# Editing a minibinder against an ADP ribosyltransferase domain

The target is an ADP ribosyltransferase domain-containing protein from Bacillota, and the sequence may cover just one of its domains.

Target sequence: MIKHIKRFTNENKYGKLNGEIYDKQKYREFKDISSAKTWGQEYYTDWSEKYKKTMRTSNSILNMGLSGNPIECYCGNTYREINPYLRFGKDDKFSHYRELSHILTLVLGSAPRIPENIVVYRLVGDTFIKKLIENNNKNSCIATQEKAFLSTSLLSDIVNSGEAYTNHKNMLKIYVEKGSVGIYVNTVTFRNEQEILLYPNGYLSMIEYPYFDKRLNKMIYECQLIYLNVL

The site is mostly helical, mixing hydrophobic and charged side chains, with loops and a short stretch of strand alongside. The binder is a helical miniprotein of 74 residues.

Starting design: MSALSDEQFKKQQEDHKKNFKKDPELFAEALGALSVMPNFKEFAEDIIKDMDPNHKLYKKIVEAYERLKKEVEK

In silico complex, binder last:
Amino acid sequence: MIKHIKRFTNENKYGKLNGEIYDKQKYREFKDISSAKTWGQEYYTDWSEKYKKTMRTSNSILNMGLSGNPIECYCGNTYREINPYLRFGKDDKFSHYRELSHILTLVLGSAPRIPENIVVYRLVGDTFIKKLIENNNKNSCIATQEKAFLSTSLLSDIVNSGEAYTNHKNMLKIYVEKGSVGIYVNTVTFRNEQEILLYPNGYLSMIEYPYFDKRLNKMIYECQLIYLNVL
Amino acid sequence: MSALSDEQFKKQQEDHKKNFKKDPELFAEALGALSVMPNFKEFAEDIIKDMDPNHKLYKKIVEAYERLKKEVEK
């Protein structure tokens, strides 16, 4: 009864939800660094060690290409150039970011698929949220495209990282299905964010009406993530 | 659900293979990262067979490929 009344009121403000997760209990949420790190190491250490070794072998013979590995380049600073390339077509005159994005796409595809349904988190600005709500409210119930690689965390505690993005008042809570293309990057990088880097060109759909989380001091937007066939 | 199928993923790999066939420098830069692919040997050999053997990178690419092939088969 009360849940139906609340949903009707929110439909007047947000429209009908354009996404659906049948059973949220099938999605694993991580509550602390230790469990997230143990999980990531269990599934990605062997792959990441092989990846780092083959990059060293290749560089020793060819002495060309990226000075590190593509994942470390992206996670360091190069996301600042790759993501605008994917979103808007902004590249340099030698097409370096087109090339790096291609290599990174193949590298992500070589990693173990996400081994179970998981929940991941991302802090986002108001511009993205406005688009998310607008697309949800259209007659066609259009999902919101993210053309870039989707950098997320297993932990909602990213609000305490001290990075500039922590000033965003909005958090995506994203339900990621088993078998999705992505990697746990901490076994490759020295980052502490318990990061899941997901394949580009995903589509996000609202599955709940937004709510304020007092502990995180953020508006929460729960979303389904899907990938469409690229012809 | 929304995850890419194995068939969809293979189609995307073929598109990337076309790029590598056109650009040996790009293939050389990617070769170490590509070696972790499950179908690495088939993927790489298909590219190398079409490569100009007089290309300045040909010998180094073949050397790196043979070394990487051995490493991933262990």

All structures and outcomes here are computed predictions, untested by experiment. Each candidate is made from and compared with the current lead, initially the starting design.

## Candidate 1: E25Y and A33Y

Binder Glu25 grazes target Met64, and binder Ala33 lightly touches target Tyr51, Met55, Ile103 and Val107. What happens when both become tyrosine?

Result: A predicted loss, so the current lead stays. The binder cannot be placed with confidence. A tyrosine at 33 may be too large, though neither edit is tested alone.

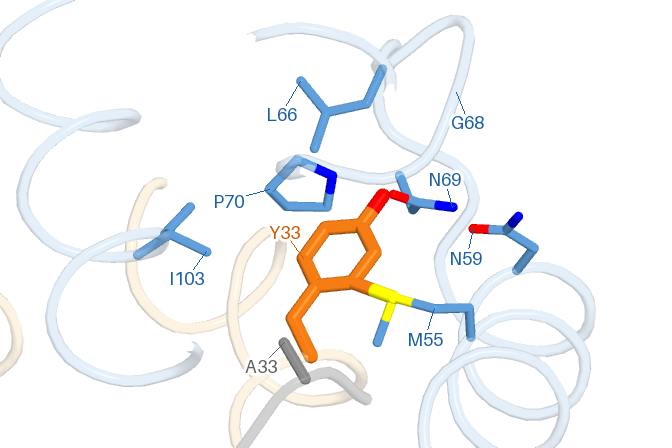
A33Y near target Met55, Pro70 and Ile103, with the old side chain gray, the new one orange and target residues blue. The close-ups each come from a single predicted structure, whose polar contacts are dashed; the discussion ignores those that don't recur across predictions.

## Candidate 2: G32I and E71S

The backbone of binder Gly32 hydrogen-bonds to target Thr54 and Ser58. Binder Glu71 rests against target Lys53 and hydrogen-bonds to Thr57. How do isoleucine and serine fare?

Result: The predicted loss is large, and both edits are dropped. No reliable pose emerges. Glycine probably lets the helices approach more closely than isoleucine can, and serine may fall short of glutamate's partners.

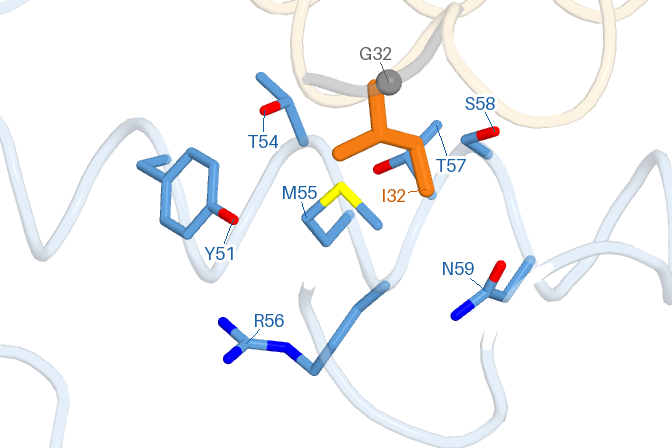
G32I laid onto the earlier design's pose, beside target Thr54, Met55 and Ser58.

## Candidate 3: G32L and K60M

Binder Gly32 bonds to target Thr54 and Ser58, while binder Lys60 only brushes target Ile61 and Leu62. What do leucine and methionine do here?

Result: They bring a large predicted loss and are discarded. The pose is uncertain, but two losses with different companion edits suggest that position 32 lacks room for bulk.

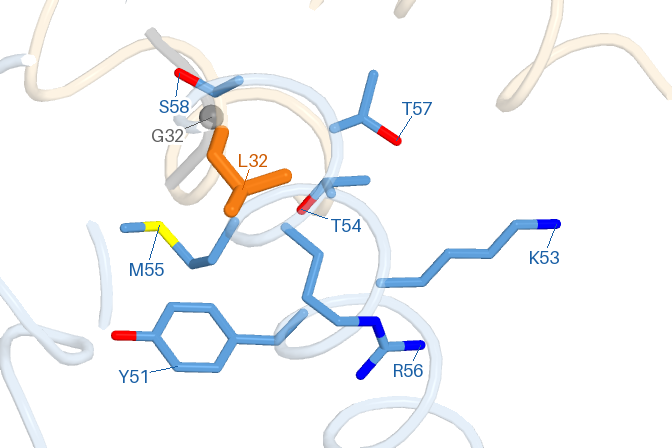
G32L laid onto the earlier design's pose, beside target Tyr51, Thr54 and Ser58.

## Candidate 4: S2L and N19S

Binder Ser2, in the opening loop, touches target Ile226 and makes a backbone-to-backbone hydrogen bond with Tyr227. Binder Asn19 hydrogen-bonds to target His102. What if they become leucine and serine?

Result: The prediction is essentially unchanged, and the current lead stands. Leu2 keeps both contacts, as a backbone bond needs no particular side chain. Ser19 only skims target Arg98 and His102. Its lost bond may matter little, or be offset as binder Gln13 and Glu29 meet target Leu106 and Leu66, respectively.

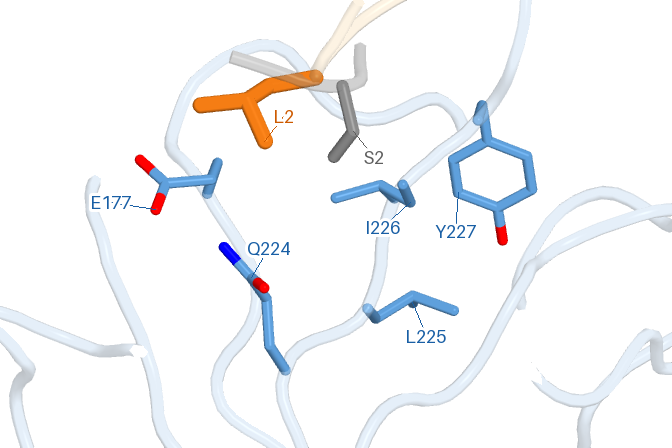
S2L beside target Glu177, Ile226 and Tyr227.

## Candidate 5: D6Q and A64Y

Binder Asp6 forms a salt bridge with target Arg113, and binder Ala64, in helix 4, sits against target Ile61 and Leu62. How do glutamine and tyrosine compare?

Result: A large predicted loss leaves the current lead in place. With no dependable pose, two explanations remain plausible: neutral glutamine gives up the charge pair, and tyrosine may crowd a close contact.

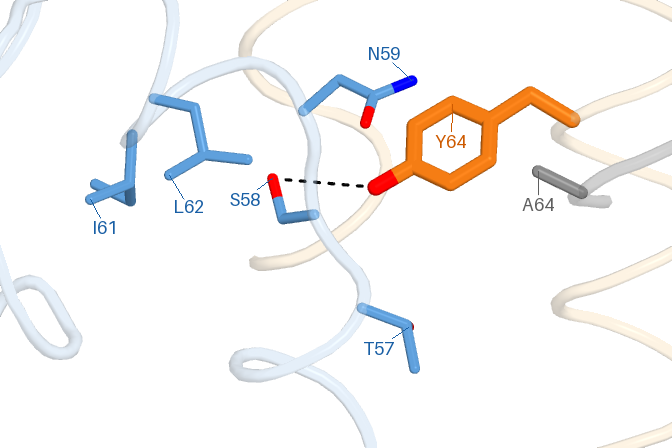
A64Y beside target Ser58, Ile61 and Leu62.

## Candidate 6: E29D and E71K

Binder Glu29 touches target Met64 and lies near the like-charged Glu99. Binder Glu71 contacts target Lys53 and Thr57. What follows from shortening the first and reversing the charge of the second?

Result: This pair is set aside after a large predicted loss, with its placement unresolved. Aspartate keeps the negative charge near target Glu99, while lysine may add repulsion from target Lys53.

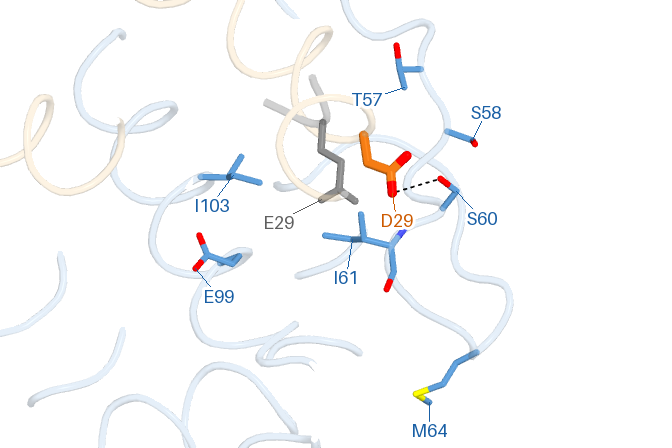
E29D with target Met64, Glu99 and Ile103.

## Candidate 7: S2W and I61W

Binder Ser2 lies along target Ile226 and Tyr227, and binder Ile61 just reaches target Leu62. What does tryptophan do at both positions?

Result: The outcome is a predicted loss, and neither edit is kept. There is no trustworthy pose to explain it. Position 2 accommodates leucine, but the larger tryptophan could be awkward at either site.

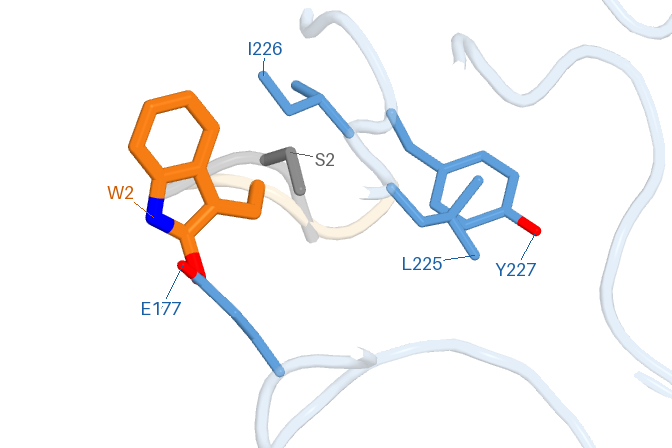
S2W near target Glu177, Leu225, Ile226 and Tyr227.

## Candidate 8: A33W and V72D

Binder Ala33 faces target Tyr51, Met55, Ile103 and Val107 with little contact, and binder Val72 leans on target Lys50. How do tryptophan and aspartate fare?

Result: The current lead holds, as the predicted loss is large. No pose is convincing. Aspartate could in principle pair with target Lys50, but it tends to destabilize helices, and tryptophan may overfill the space at 33.

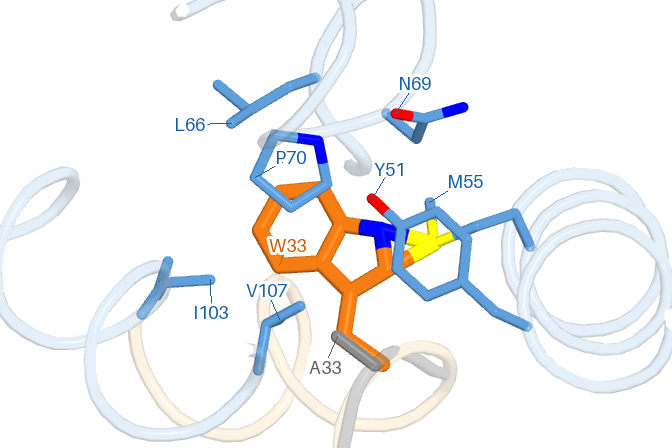
A33W among target Tyr51, Met55, Pro70, Ile103 and Val107.

## Candidate 9: A64Y and R67V

Binder Ala64 meets target Ile61 and Leu62. One turn along, binder Arg67 lies across target Thr57 and Ile61. What if they become tyrosine and valine?

Result: A large predicted loss rules out the pair, and the binder's position is unclear. Both candidates carrying A64Y lose heavily, which suggests crowding, although their companion edits also alter interface residues.

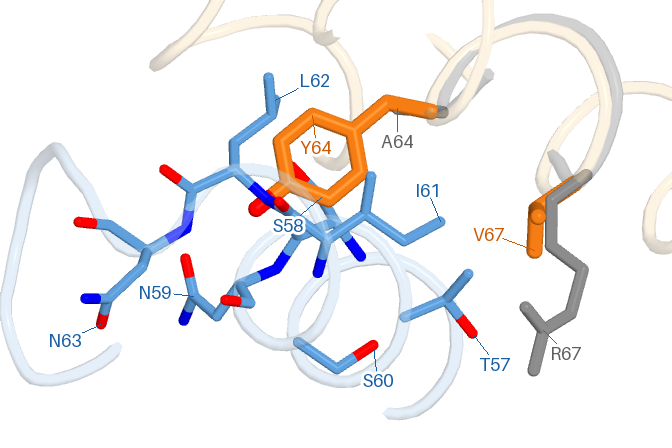
A64Y and R67V laid onto the earlier design's pose, near target Thr57, Ile61 and Leu62.

## Candidate 10: S2K and L68Y

Binder Ser2 contacts target Ile226 and Tyr227, while binder Leu68 rests on target Thr54 and Thr57. What is the effect of lysine and tyrosine?

Result: They produce a large predicted loss and are not carried forward. The complex cannot be modelled confidently. Tyrosine may fit poorly between the helices, but lysine could also contribute.

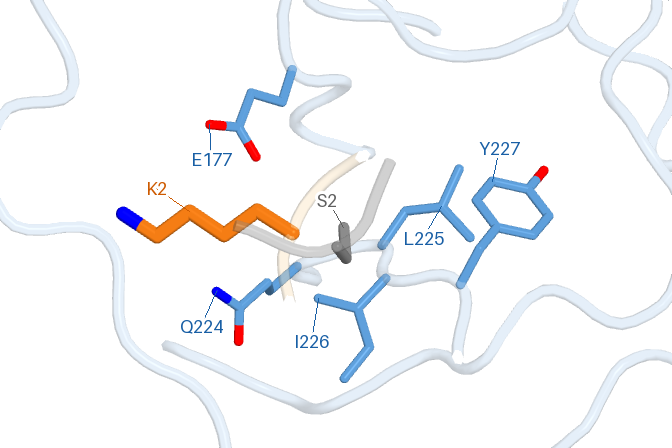
S2K beside target Glu177, Ile226 and Tyr227.

## Candidate 11: F9L and E29R

Binder Phe9, in helix 1, covers target Gly109. Binder Glu29, in helix 2, touches target Met64 close to Glu99. How do leucine and arginine compare?

Result: A large predicted gain makes this the current lead. Arg29 still touches target Met64 and forms a salt bridge with Glu99, while Leu9 reaches target Gly109 and Tyr199. Binder Ser5 adds a backbone hydrogen bond to target Arg113. Turning repulsion into attraction is a likely reason, though the two edits' shares cannot be separated.

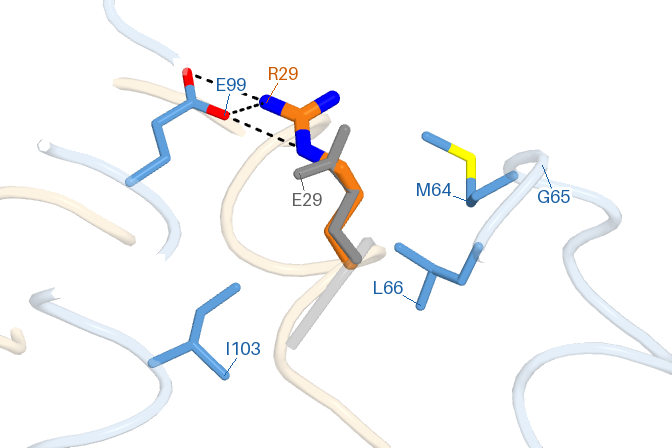
E29R with target Met64, Glu99 and Ile103.

## Candidate 12: Q12L and A33L

Binder Gln12 hydrogen-bonds to target Tyr199, and binder Ala33 grazes target Met55, Ile103 and Val107. What happens with leucine at both?

Result: The predicted loss is large, so candidate 11 remains the current lead. Leu12 trades the hydrogen bond for packing against target Tyr199, and Leu33 contacts target Tyr51, Met55, Pro70, Ile103 and Val107. These added contacts do not explain the loss. Still, every larger residue tried at 33 accompanies a loss, suggesting that the space suits alanine.

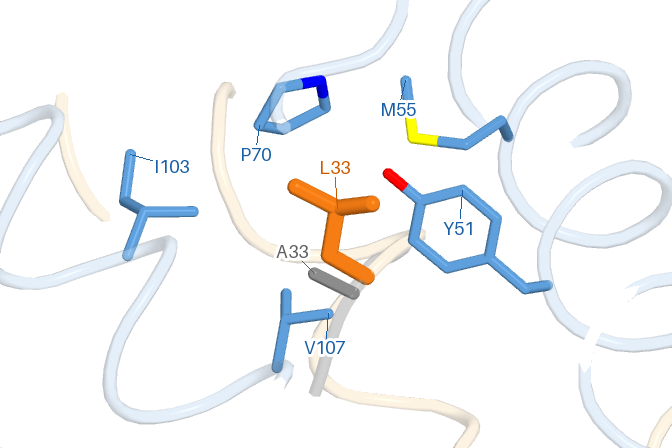
A33L among target Tyr51, Met55, Pro70, Ile103 and Val107.

## Candidate 13: Q12I and S35H

Binder Gln12 hydrogen-bonds to target Tyr199, and binder Ser35, at the end of helix 2, touches and hydrogen-bonds to target Thr54. What do isoleucine and histidine change?

Result: The pair earns a predicted gain and joins the current lead. Ile12 scarcely reaches target Tyr199, while His35 rests on target Thr54 and hydrogen-bonds to Ser58. Binder Asp23 gains a salt bridge with target Arg98, though binder Gly32 loses its bond to target Thr54. The benefit may come from several small adjustments.

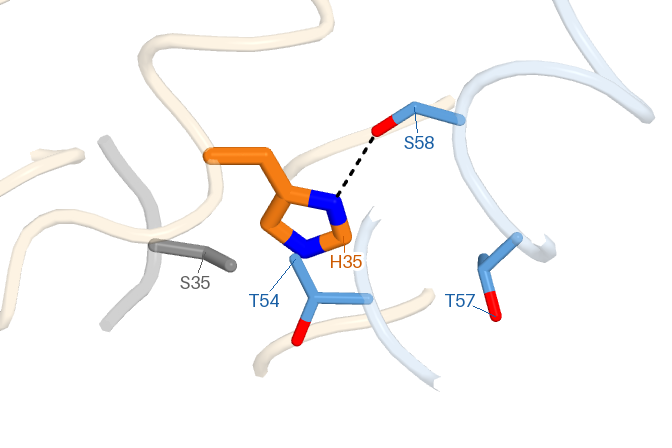
S35H beside target Thr54, Thr57 and Ser58.

## Candidate 14: N19L and R29L

Binder Asn19 now hydrogen-bonds to target Arg98 and touches His102, and binder Arg29 pairs with target Glu99. What if both become leucine?

Result: A predicted loss keeps candidate 13 as the current lead. The pose shifts, with Leu19 against target His102 and Leu29 against target Met64. Hydrophobic contact apparently does not make up for the missing salt bridge and hydrogen bond.

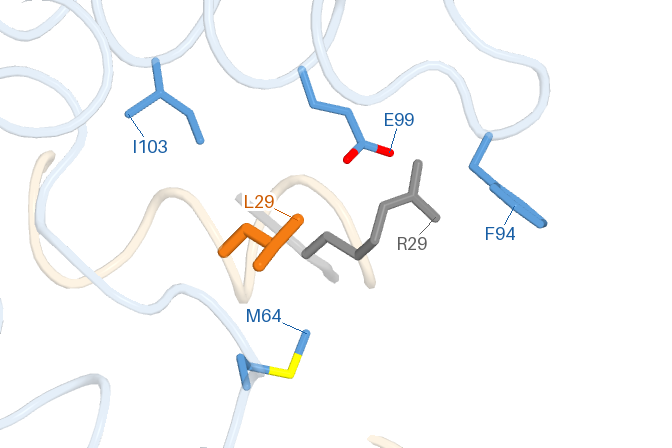
R29L with target Met64, Phe94, Glu99 and Ile103.

## Candidate 15: R29L and V36T

Binder Arg29 bridges to target Glu99, and binder Val36, in the loop after helix 2, nestles against target Tyr51, Met55 and Val107. How do leucine and threonine fare?

Result: Both are dropped after a large predicted loss. The binder is repositioned, with Leu29 against target Tyr199 and Tyr227, and Thr36 hydrogen-bonded to target Tyr85 and His102. Both R29L candidates move and lose, suggesting that the salt bridge helps anchor the binder.

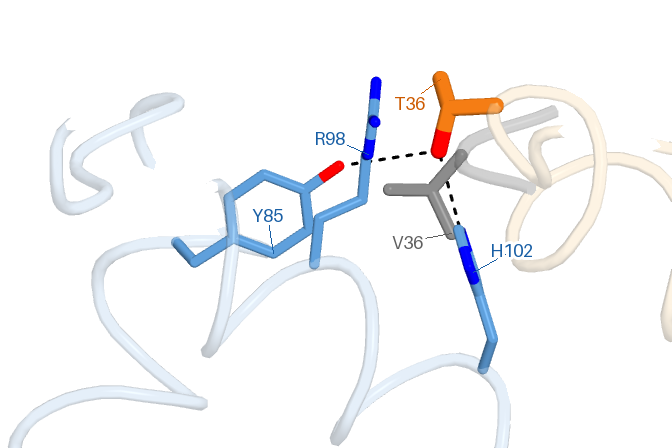
V36T near target Tyr85, Arg98 and His102, with the old binder laid onto the new pose.

## Candidate 16: H35A and V36Q

Binder His35 contacts target Thr54 and Ser58, and binder Val36 meets target Tyr51, Met55 and Val107. What follows from alanine and glutamine?

Result: This is a predicted gain, and both edits enter the current lead. In a shifted pose, Ala35 still touches target Thr54, and Gln36 lies against target Trp47 and Lys50. Binder Leu9, Glu25 and Leu26 gain contacts with target Val181, Met64 and Ile103, respectively. Better overall seating may outweigh histidine's lost hydrogen bond.

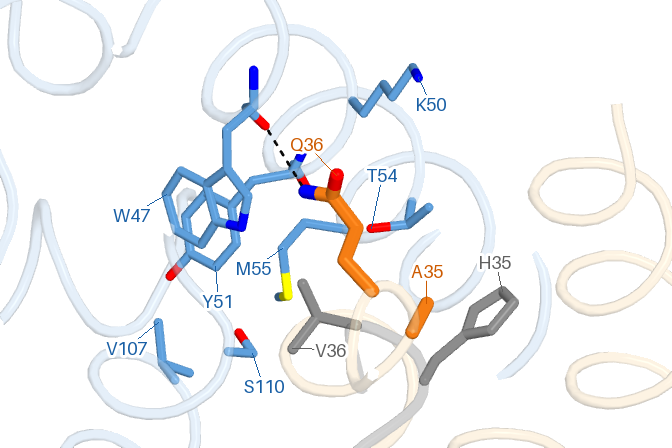
V36Q and H35A near target Trp47, Lys50, Tyr51 and Thr54.

## Which design ranks highest?

Candidate 16 is the overall best. It carries F9L, Q12I, E29R, S35A and V36Q relative to the start, with a large predicted gain and a confidently modelled interface.

Final design: MSALSDEQLKKIQEDHKKNFKKDPELFARALGALAQMPNFKEFAEDIIKDMDPNHKLYKKIVEAYERLKKEVEK

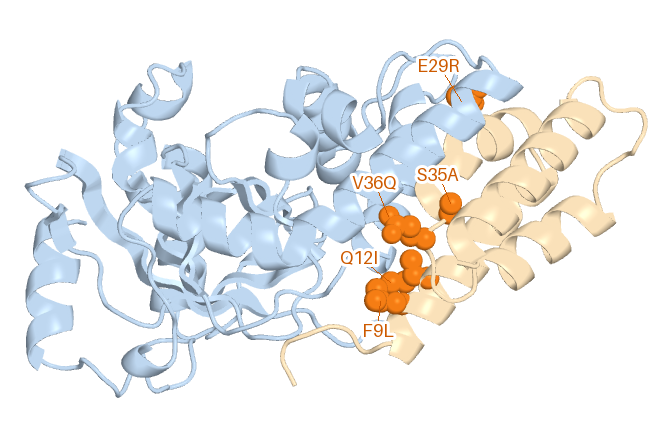
The whole final complex, with the target pale blue, the binder pale orange and side chains that differ from the start as orange spheres.

## What does this target want from a binder?

Because edits come in pairs, preferences at single positions are inferences. In binder helix 2, the predictions favor arginine at 29, opposite target Glu99, over an acid or leucine. They favor glycine at 32 and alanine at 33, with binder Leu26, Ala30 and Leu34 covering target Ile103 and Leu106. Alanine at 35 works well with glutamine at 36.

Toward the binder's N terminus, the favored design has backbone bonds from positions 2 and 4 to target Tyr227 and Arg113, an acid at 6 for target Arg113, and aliphatic residues at 9 and 12 against target Tyr199. In helix 4, it keeps the small Ala64, with Arg67, Leu68 and the acidic Glu71, along the target helix from Lys53 to Leu62.

The predictions disfavor bulk at binder positions 32, 33 and 64 and, less certainly, tyrosine at 68 or replacing Glu71. They favor matched charges and a close fit over simply adding hydrophobic contact.